The target is argininosuccinate lyase from Pseudomonadota.

Target sequence, possibly a single domain of the protein: MKINRFVTYALLALSLLFTSATTVSALDRRVRIVNETGYTIVRFYGSNKGSDSWEEDILGSDVLPSGSSVNINFDDGSGYCKFDFKAVFDDGDVLVKKNINICKIGTFTYN

Starting minibinder sequence: DEPPKLTDAERADLAKNEAEYAKLQEAFAKEYYEYRDKYLKKNPADATPEEFAKAVSSAPPELRAKREVARKYRQWKFEQ

Co-folded model of the target and the binder:
């Protein structure tokens, strides 16, 4: 009697279905960074709460003028939702905002 | 890396004198951008982050002192 073989296939198929369902990312780590300050942002950093450094300037060689925005994907594979932001402005000013849940926002505005 | 935190005394002074600090920040911005435009000698849209940073570090001592006052006001406003 080979009923166990069919039960095994059903359990494997069911587990494959569950694993496929659990791999769908429900969390969106894309955020539109908006600059409405009247100043140009010349460097911008976003670091997850598990990091001990600011990492790299996300803008690279570009800047973000007042009245402009940029879409940034903060998905770094870490699974963190909490990020710290640092913006450096064209007059040398620096603004830091910590503990931002970027999984819960679509837009972050400097004003 | 990070700007120093504002002390409780600084926060109290900023809150009490917000209108004066707003005027100082506005005056600084005008003076700084006049300086920066002369320093860059190019359209700011064509300047690199490194060129902006060099303009900041090259500013006259008097202008750097005014920037520090304006910076504290902007930091305090951002925290509100």
């Amino acid at each position: 009697m080979k009923i166990n073989r069919f039960v095994t296939y059903a359990l494997l198929a069911l587990s494959l279905l569950f694993t496929s369902a659990t791999t769908v990312s429900a969390l969106d780590r894309r955020v539109r960074i908006v600059n409405e300050t009247g100043y140009t942002i010349v460097r911008f950093y976003g670091s997850n709460k598990g990091s001990d450094s600011w990492e790299e300037d996300i803008l690279g060689s570009d800047v973000l003028p007042s009245g402009s925005s940029v879409n940034i994907n903060f998905d770094d594979g870490s699974g963190y939702c909490k990020f710290d932001f640092k913006a450096v402005f064209d007059d040398g000013d620096v603004l830091v905002k910590k503990n931002i849940n970027i999984c819960k926002i679509g837009t972050f505005t400097y004003n | 890396d990070e700007p120093p935190k504002l002390t409780d005394a600084e926060r109290a002074d900023l809150a009490k004198n917000e209108a004066e600090y707003a005027k100082l920040q506005e005056a600084f911005a005008k003076e700084y951008y006049e300086y920066r435009d002369k320093y860059l000698k190019k359209n700011p849209a064509d300047a690199t982050p490194e060129e902006f940073a060099k303009a900041v570090s090259s500013a006259p001592p008097e202008l750097r002192a005014k920037r520090e006052v304006a910076r504290k006001y902007r930091q305090w406003k951002f925290e509100q």

Every structure and change in binding described here is computed, not measured.

Q: The binder's E2, in its N-terminal loop, rests against target W54 and V96 and forms a salt bridge with K98. True or false: E2->Q is predicted to favor binding over the parent, meaning the best design so far.

A: False; predicted binding weakens. Q2 keeps only the V96 contact. Glutamine is similar in size but neutral, so the negative charge may be useful here.

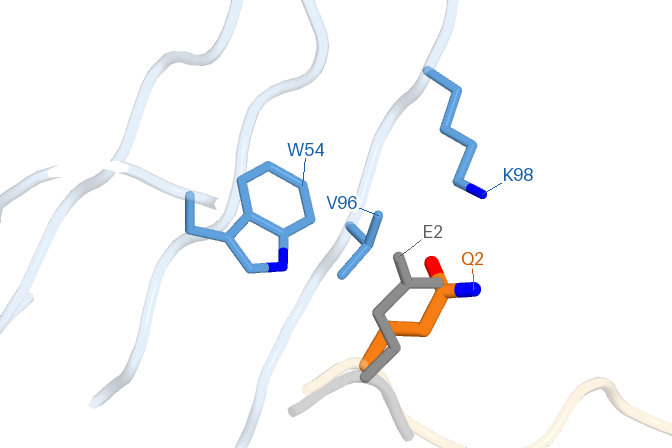
E2->Q, with the old side chain in gray, the new one in orange, and target W54, V96 and K98 in blue. Only one of the repeated predictions is pictured each time, with dashes for its possible hydrogen bonds; a bond that most other predictions lack is treated as absent in the text.

Q: F78, in the binder's third helix, lies against target L95, K97 and Y110. Where does F78->H land relative to the parent?

A: Below it in predicted binding, and the variant cannot be placed reliably on the target. Histidine is probably too polar for this largely hydrophobic patch.

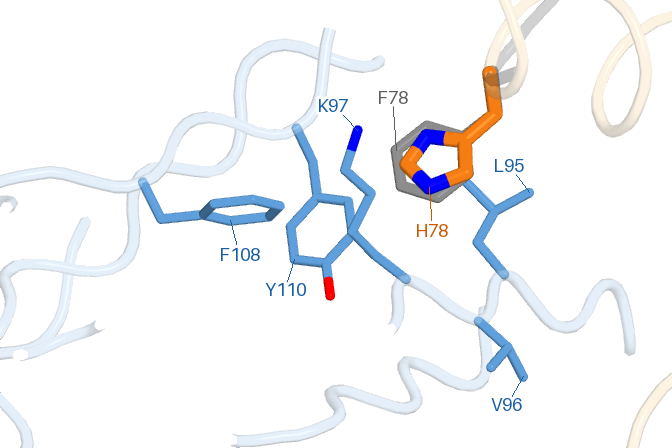
F78->H beside target L95, K97, F108 and Y110.

Q: Binder F52, in helix 2, touches target V42, V63 and D90. Binder R74, in helix 3, meets target Y39 and forms salt bridges with D91 and D93. Do F52->N and R74->V together strengthen predicted binding?

A: No, it weakens sharply, with no dependable binding arrangement. Losing either the aromatic packing or the charge pairing could be responsible.

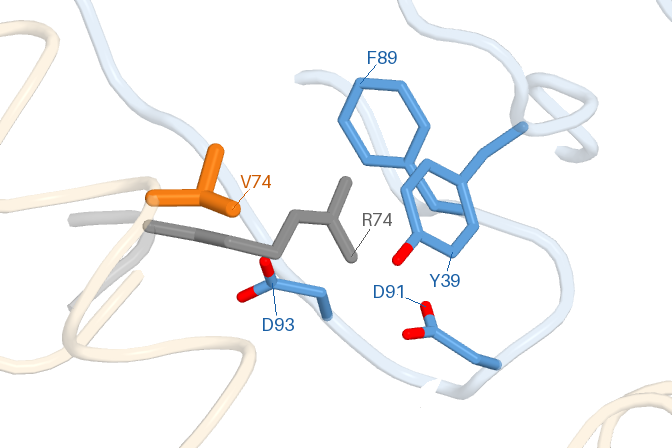
R74->V, overlaid on the parent's pose, near target Y39, F89, D91 and D93.

Q: E34, in the binder's first helix, makes no lasting contact with the target. Does E34->A favor or disfavor modeled binding?

A: Neither, so the parent stays. A34 also makes no lasting contact, which likely explains the tolerance. Elsewhere, binder P3 picks up target V96.

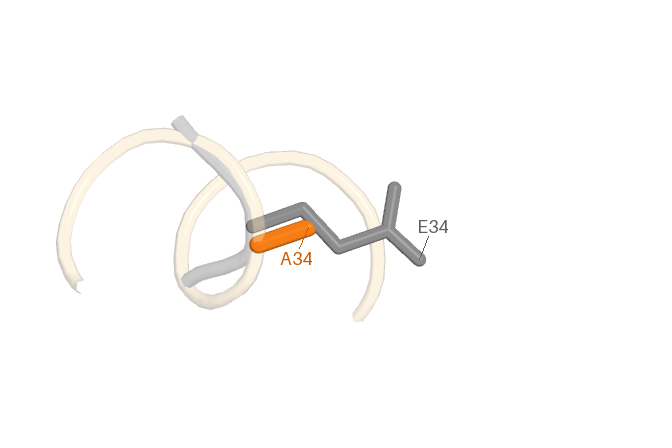
E34->A, with no target residue close enough to draw.

Q: Binder V56, in helix 2, sits against target D91 and G92. True or false: V56->S is expected to favor binding.

A: False; it is expected to disfavor it. S56 still touches target D91 and hydrogen bonds to the backbone of D91 and G92, while binder Y33 and F78 gain contacts. Those bonds may not repay the cost of displacing water and losing valine's nonpolar bulk.

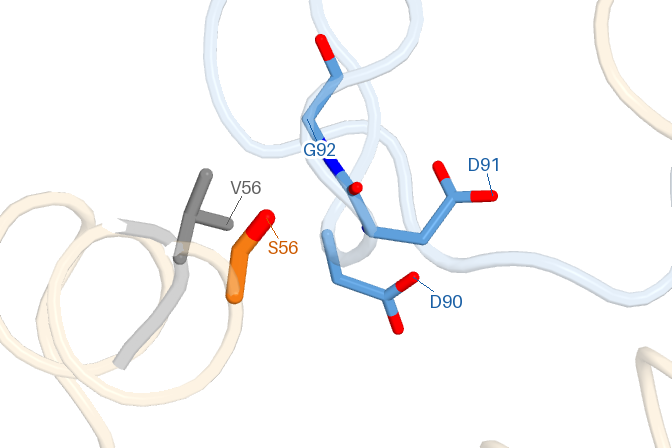
V56->S next to target D90, D91 and G92.

Q: Also in helix 2, binder P49 nestles among target V42, R43, S61 and V63. Where does P49->D land when paired with V56->I, at the contact with target D91 and G92?

A: Far below the parent in the predictions, with no trustworthy placement. Aspartate may suit the target's valines poorly, or isoleucine may crowd its site; the pair does not separate these effects.

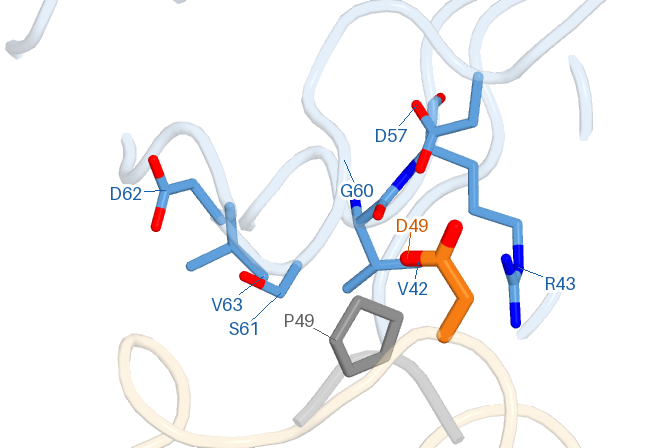
P49->D, overlaid on the parent's pose, near target V42, R43, S61 and V63.

Q: Binder E2 contacts target W54, V96 and K98, while binder Q75, in helix 3, only grazes target L95. Does E2->F with Q75->F bring stronger predicted binding?

A: No, it falls steeply, and the binder's position becomes uncertain. Removing E2's charge again accompanies a loss, though either bulky ring could contribute.

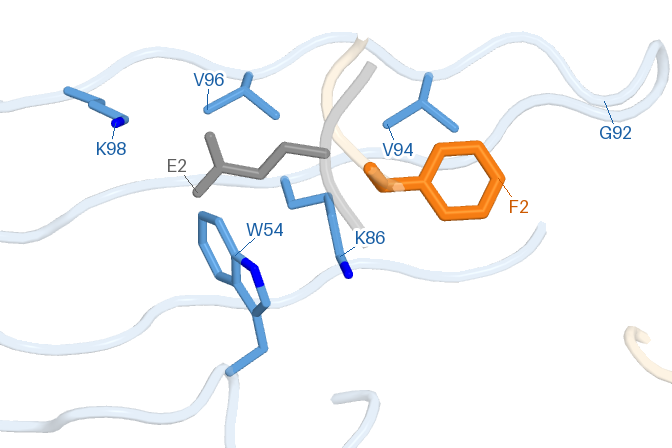
E2->F with target residues including W54, V94, V96 and K98.

Q: The binder's first residue, D1, brushes target K86 and V94. Does D1->S help or hurt predicted binding?

A: Neither, and the edit is dropped. S1 brushes the same residues, suggesting that this loose end contributes little. Binder Y33 and R67 gain contacts without evident benefit.

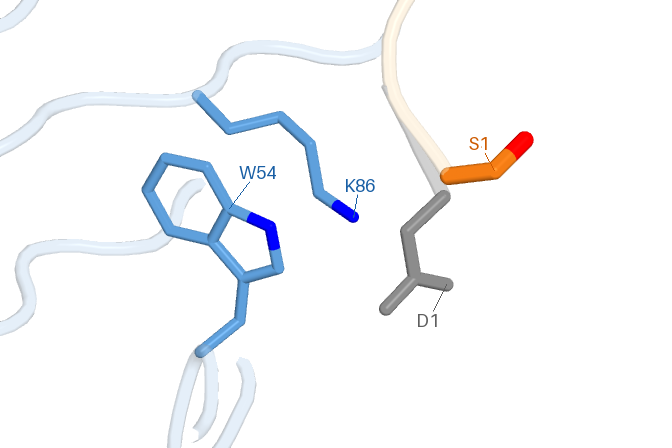
D1->S near target W54 and K86.

Q: Binder F78 covers target L95, K97 and Y110. True or false: F78->L favors binding in the model.

A: False; modeled binding is about the same, and F78 stays. L78 keeps those partners and adds a backbone hydrogen bond to target K97. Binder R74 and Q75 gain contacts while P49 loses some. Given histidine's result, hydrophobicity seems to matter more here than a ring.

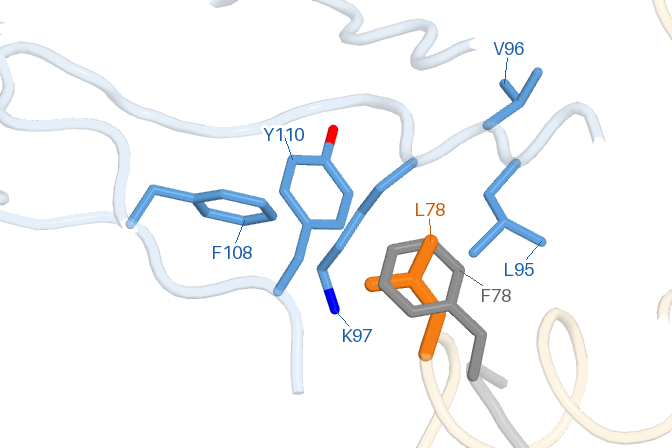
F78->L beside target L95, K97, F108 and Y110.

Q: Binder Q25, in helix 1, hydrogen bonds to target Y39, and binder R71, in helix 3, leans on target D93. Where does Q25->R with R71->M land?

A: On par with the parent in predicted binding, so neither edit is kept. R25 touches target Y39 and forms salt bridges with D91 and D93, and M71 retains the D93 contact. Binder E2, however, loses target V96 and K98 as N-terminal contacts shift. Gains and losses may cancel.

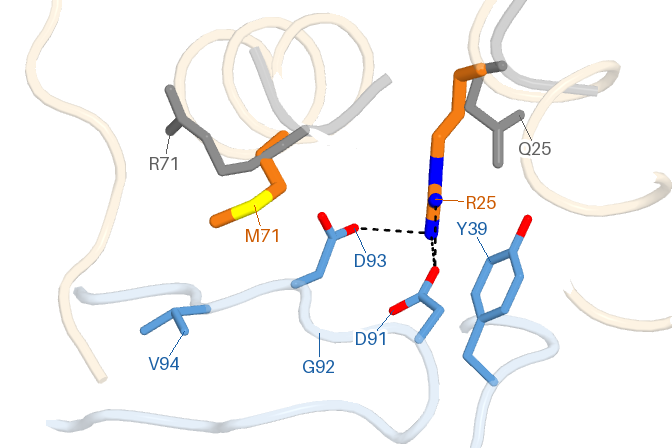
Q25->R and R71->M around target Y39, D91 and D93.

Q: Binder D1 skims target K86 and V94, while binder F52 presses against target V42, V63 and D90. Do D1->F and F52->R bring stronger computed binding?

A: No, it is much weaker, and no reliable complex emerges. A charge against the target's valines is a plausible cause, although D1->F could share the blame.

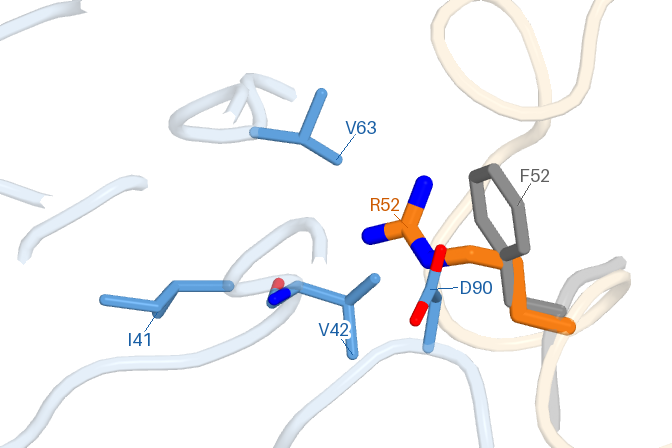
F52->R, overlaid on the parent's pose, near target I41, V42, V63 and D90.

Q: Binder V56 fits against target D91 and G92. Does V56->L favor or disfavor predicted binding?

A: It disfavors it. L56 touches target D91 but not G92, and among other shifts, binder F28 loses target D91. With serine also falling short, the site appears to prefer valine's compact, nonpolar shape.

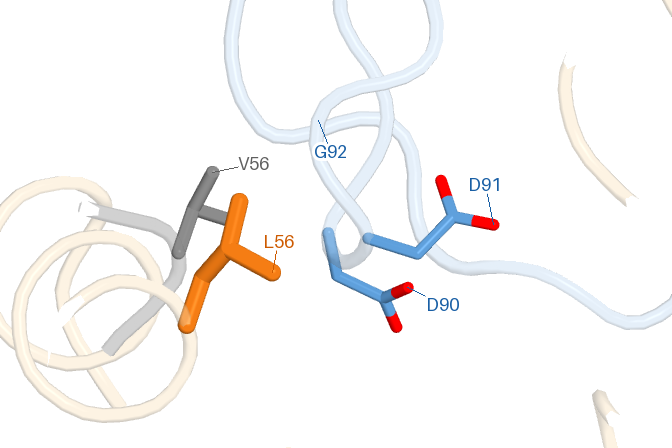
V56->L next to target D90, D91 and G92.

Q: Binder D1 lightly contacts target K86 and V94, and binder P49 meets target V42, R43, S61 and V63. True or false: D1->Q with P49->I improves predicted binding.

A: False; it declines. Q1 remains peripheral, and I49 keeps only target V42. Since position 1 tolerates serine, losing proline's rigid ring is the likelier cause, though it is not tested alone.

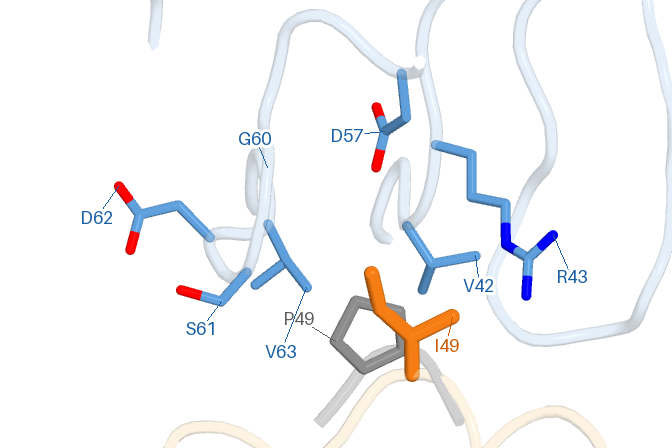
P49->I near target V42, R43, S61 and V63.

Q: Binder A29, in helix 1, touches target Y39. Where does A29->R land relative to the parent?

A: Far above it in predicted binding, and this variant becomes the parent. R29 still lies against target Y39, and binder Q25 now packs there too. Binder Y33 gains a hydrogen bond to the backbone of target G38, binder F78 reaches target F108, and binder P49 loses target V42. No new salt bridge appears, so arginine's long side chain may help by covering the tyrosine more fully.

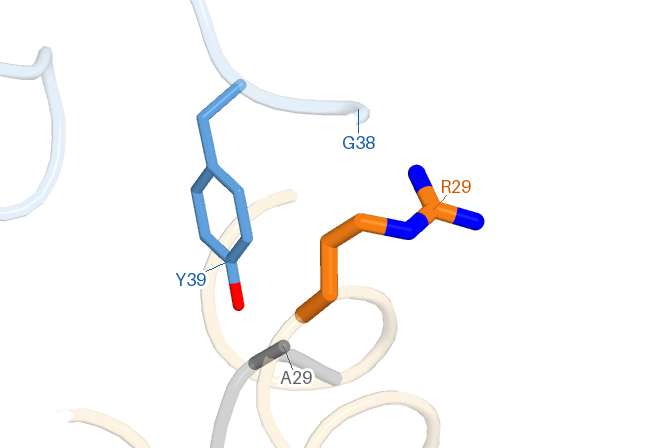
A29->R beside target G38 and Y39.

Q: Binder L14, in helix 1, has no persistent target partner. Does L14->F strengthen predicted binding over the new parent?

A: No, it weakens. F14 has no partner either, while binder Q25 loses its packing against target Y39 and binder F78 gains target V96. These contacts offer no clear explanation.

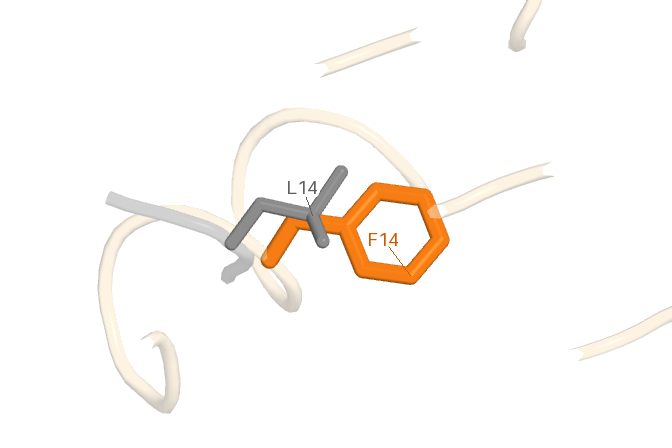
L14->F, with no target residue close enough to draw.

Q: In the binder, loop residue P3 touches target V94, and R36, in helix 1, forms a salt bridge with target D90. Does P3->M with R36->K favor or disfavor modeled binding?

A: Neither, and the parent stands. M3 keeps the nonpolar contact and K36 the salt bridge, so each replacement seems to do the same job.

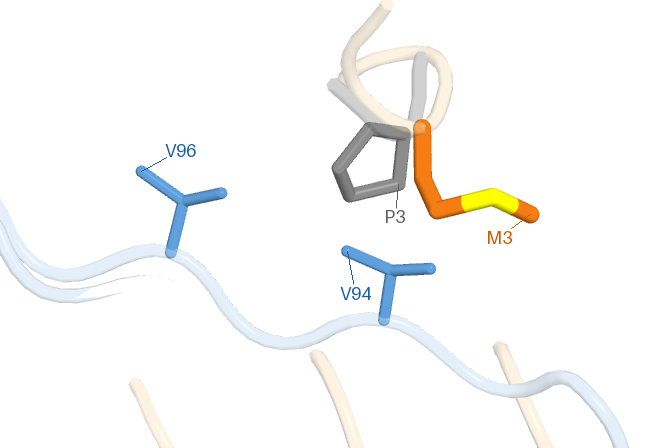
P3->M beside target V94 and V96.

Q: Binder loop residues P4 and A45 make no consistent target contact. True or false: P4->V with A45->L is predicted to favor binding.

A: True, and both edits are kept. V4 stays unengaged, while L45 reaches target P65. Binder R71 gains a salt bridge with target D93, though binder E2 and E50 lose theirs with target K98 and R43. The new hydrophobic contact is a plausible reason, but neither edit is tested alone.

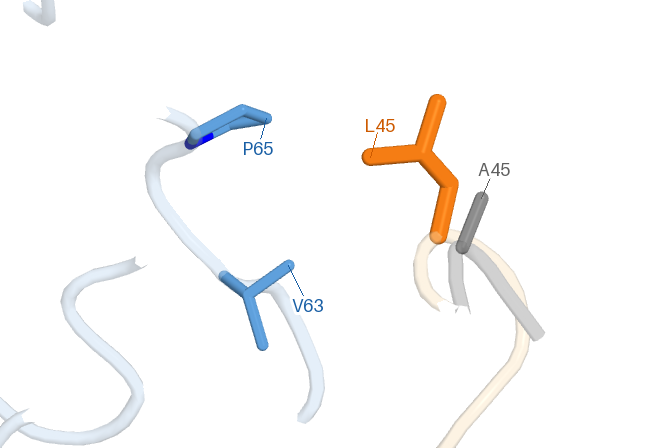
A45->L near target V63 and P65.

The best design overall carries P4->V, A29->R and A45->L. Its predicted binding is far better than the starting design's, and its interface is modeled with confidence.

Final sequence: DEPVKLTDAERADLAKNEAEYAKLQEAFRKEYYEYRDKYLKKNPLDATPEEFAKAVSSAPPELRAKREVARKYRQWKFEQ

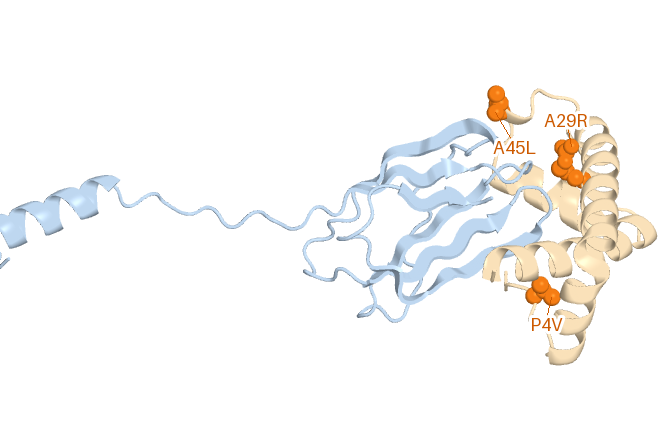
The final complex, with the target in pale blue, the binder in pale orange, and the side chains changed from the start as orange spheres.

The predictions favor a binder that surrounds the target's Y39 and its acidic stretch of D90, D91 and D93. Arginine at binder position 29 gives the clearest gain, joining Q25 and Y33 around that tyrosine. Positive side chains at binder positions 36, 71 and 74 pair with the aspartates, although lysine at 36 and methionine at 71 are each tolerated within a paired edit.

Around this center, the predictions favor well-fitted nonpolar side chains on the binder: valine at 56, phenylalanine or leucine at 78 and, on the weaker evidence of paired edits, proline at 49, phenylalanine at 52 and leucine at 45. They argue against polar replacements at 49, 52, 56 and 78, extra bulk at 56, and phenylalanine at 14. They also favor keeping binder E2, even though its salt bridge is absent from the final model. Extra hydrogen bonds or salt bridges do not by themselves ensure better predicted binding, especially when they cost a snug nonpolar contact.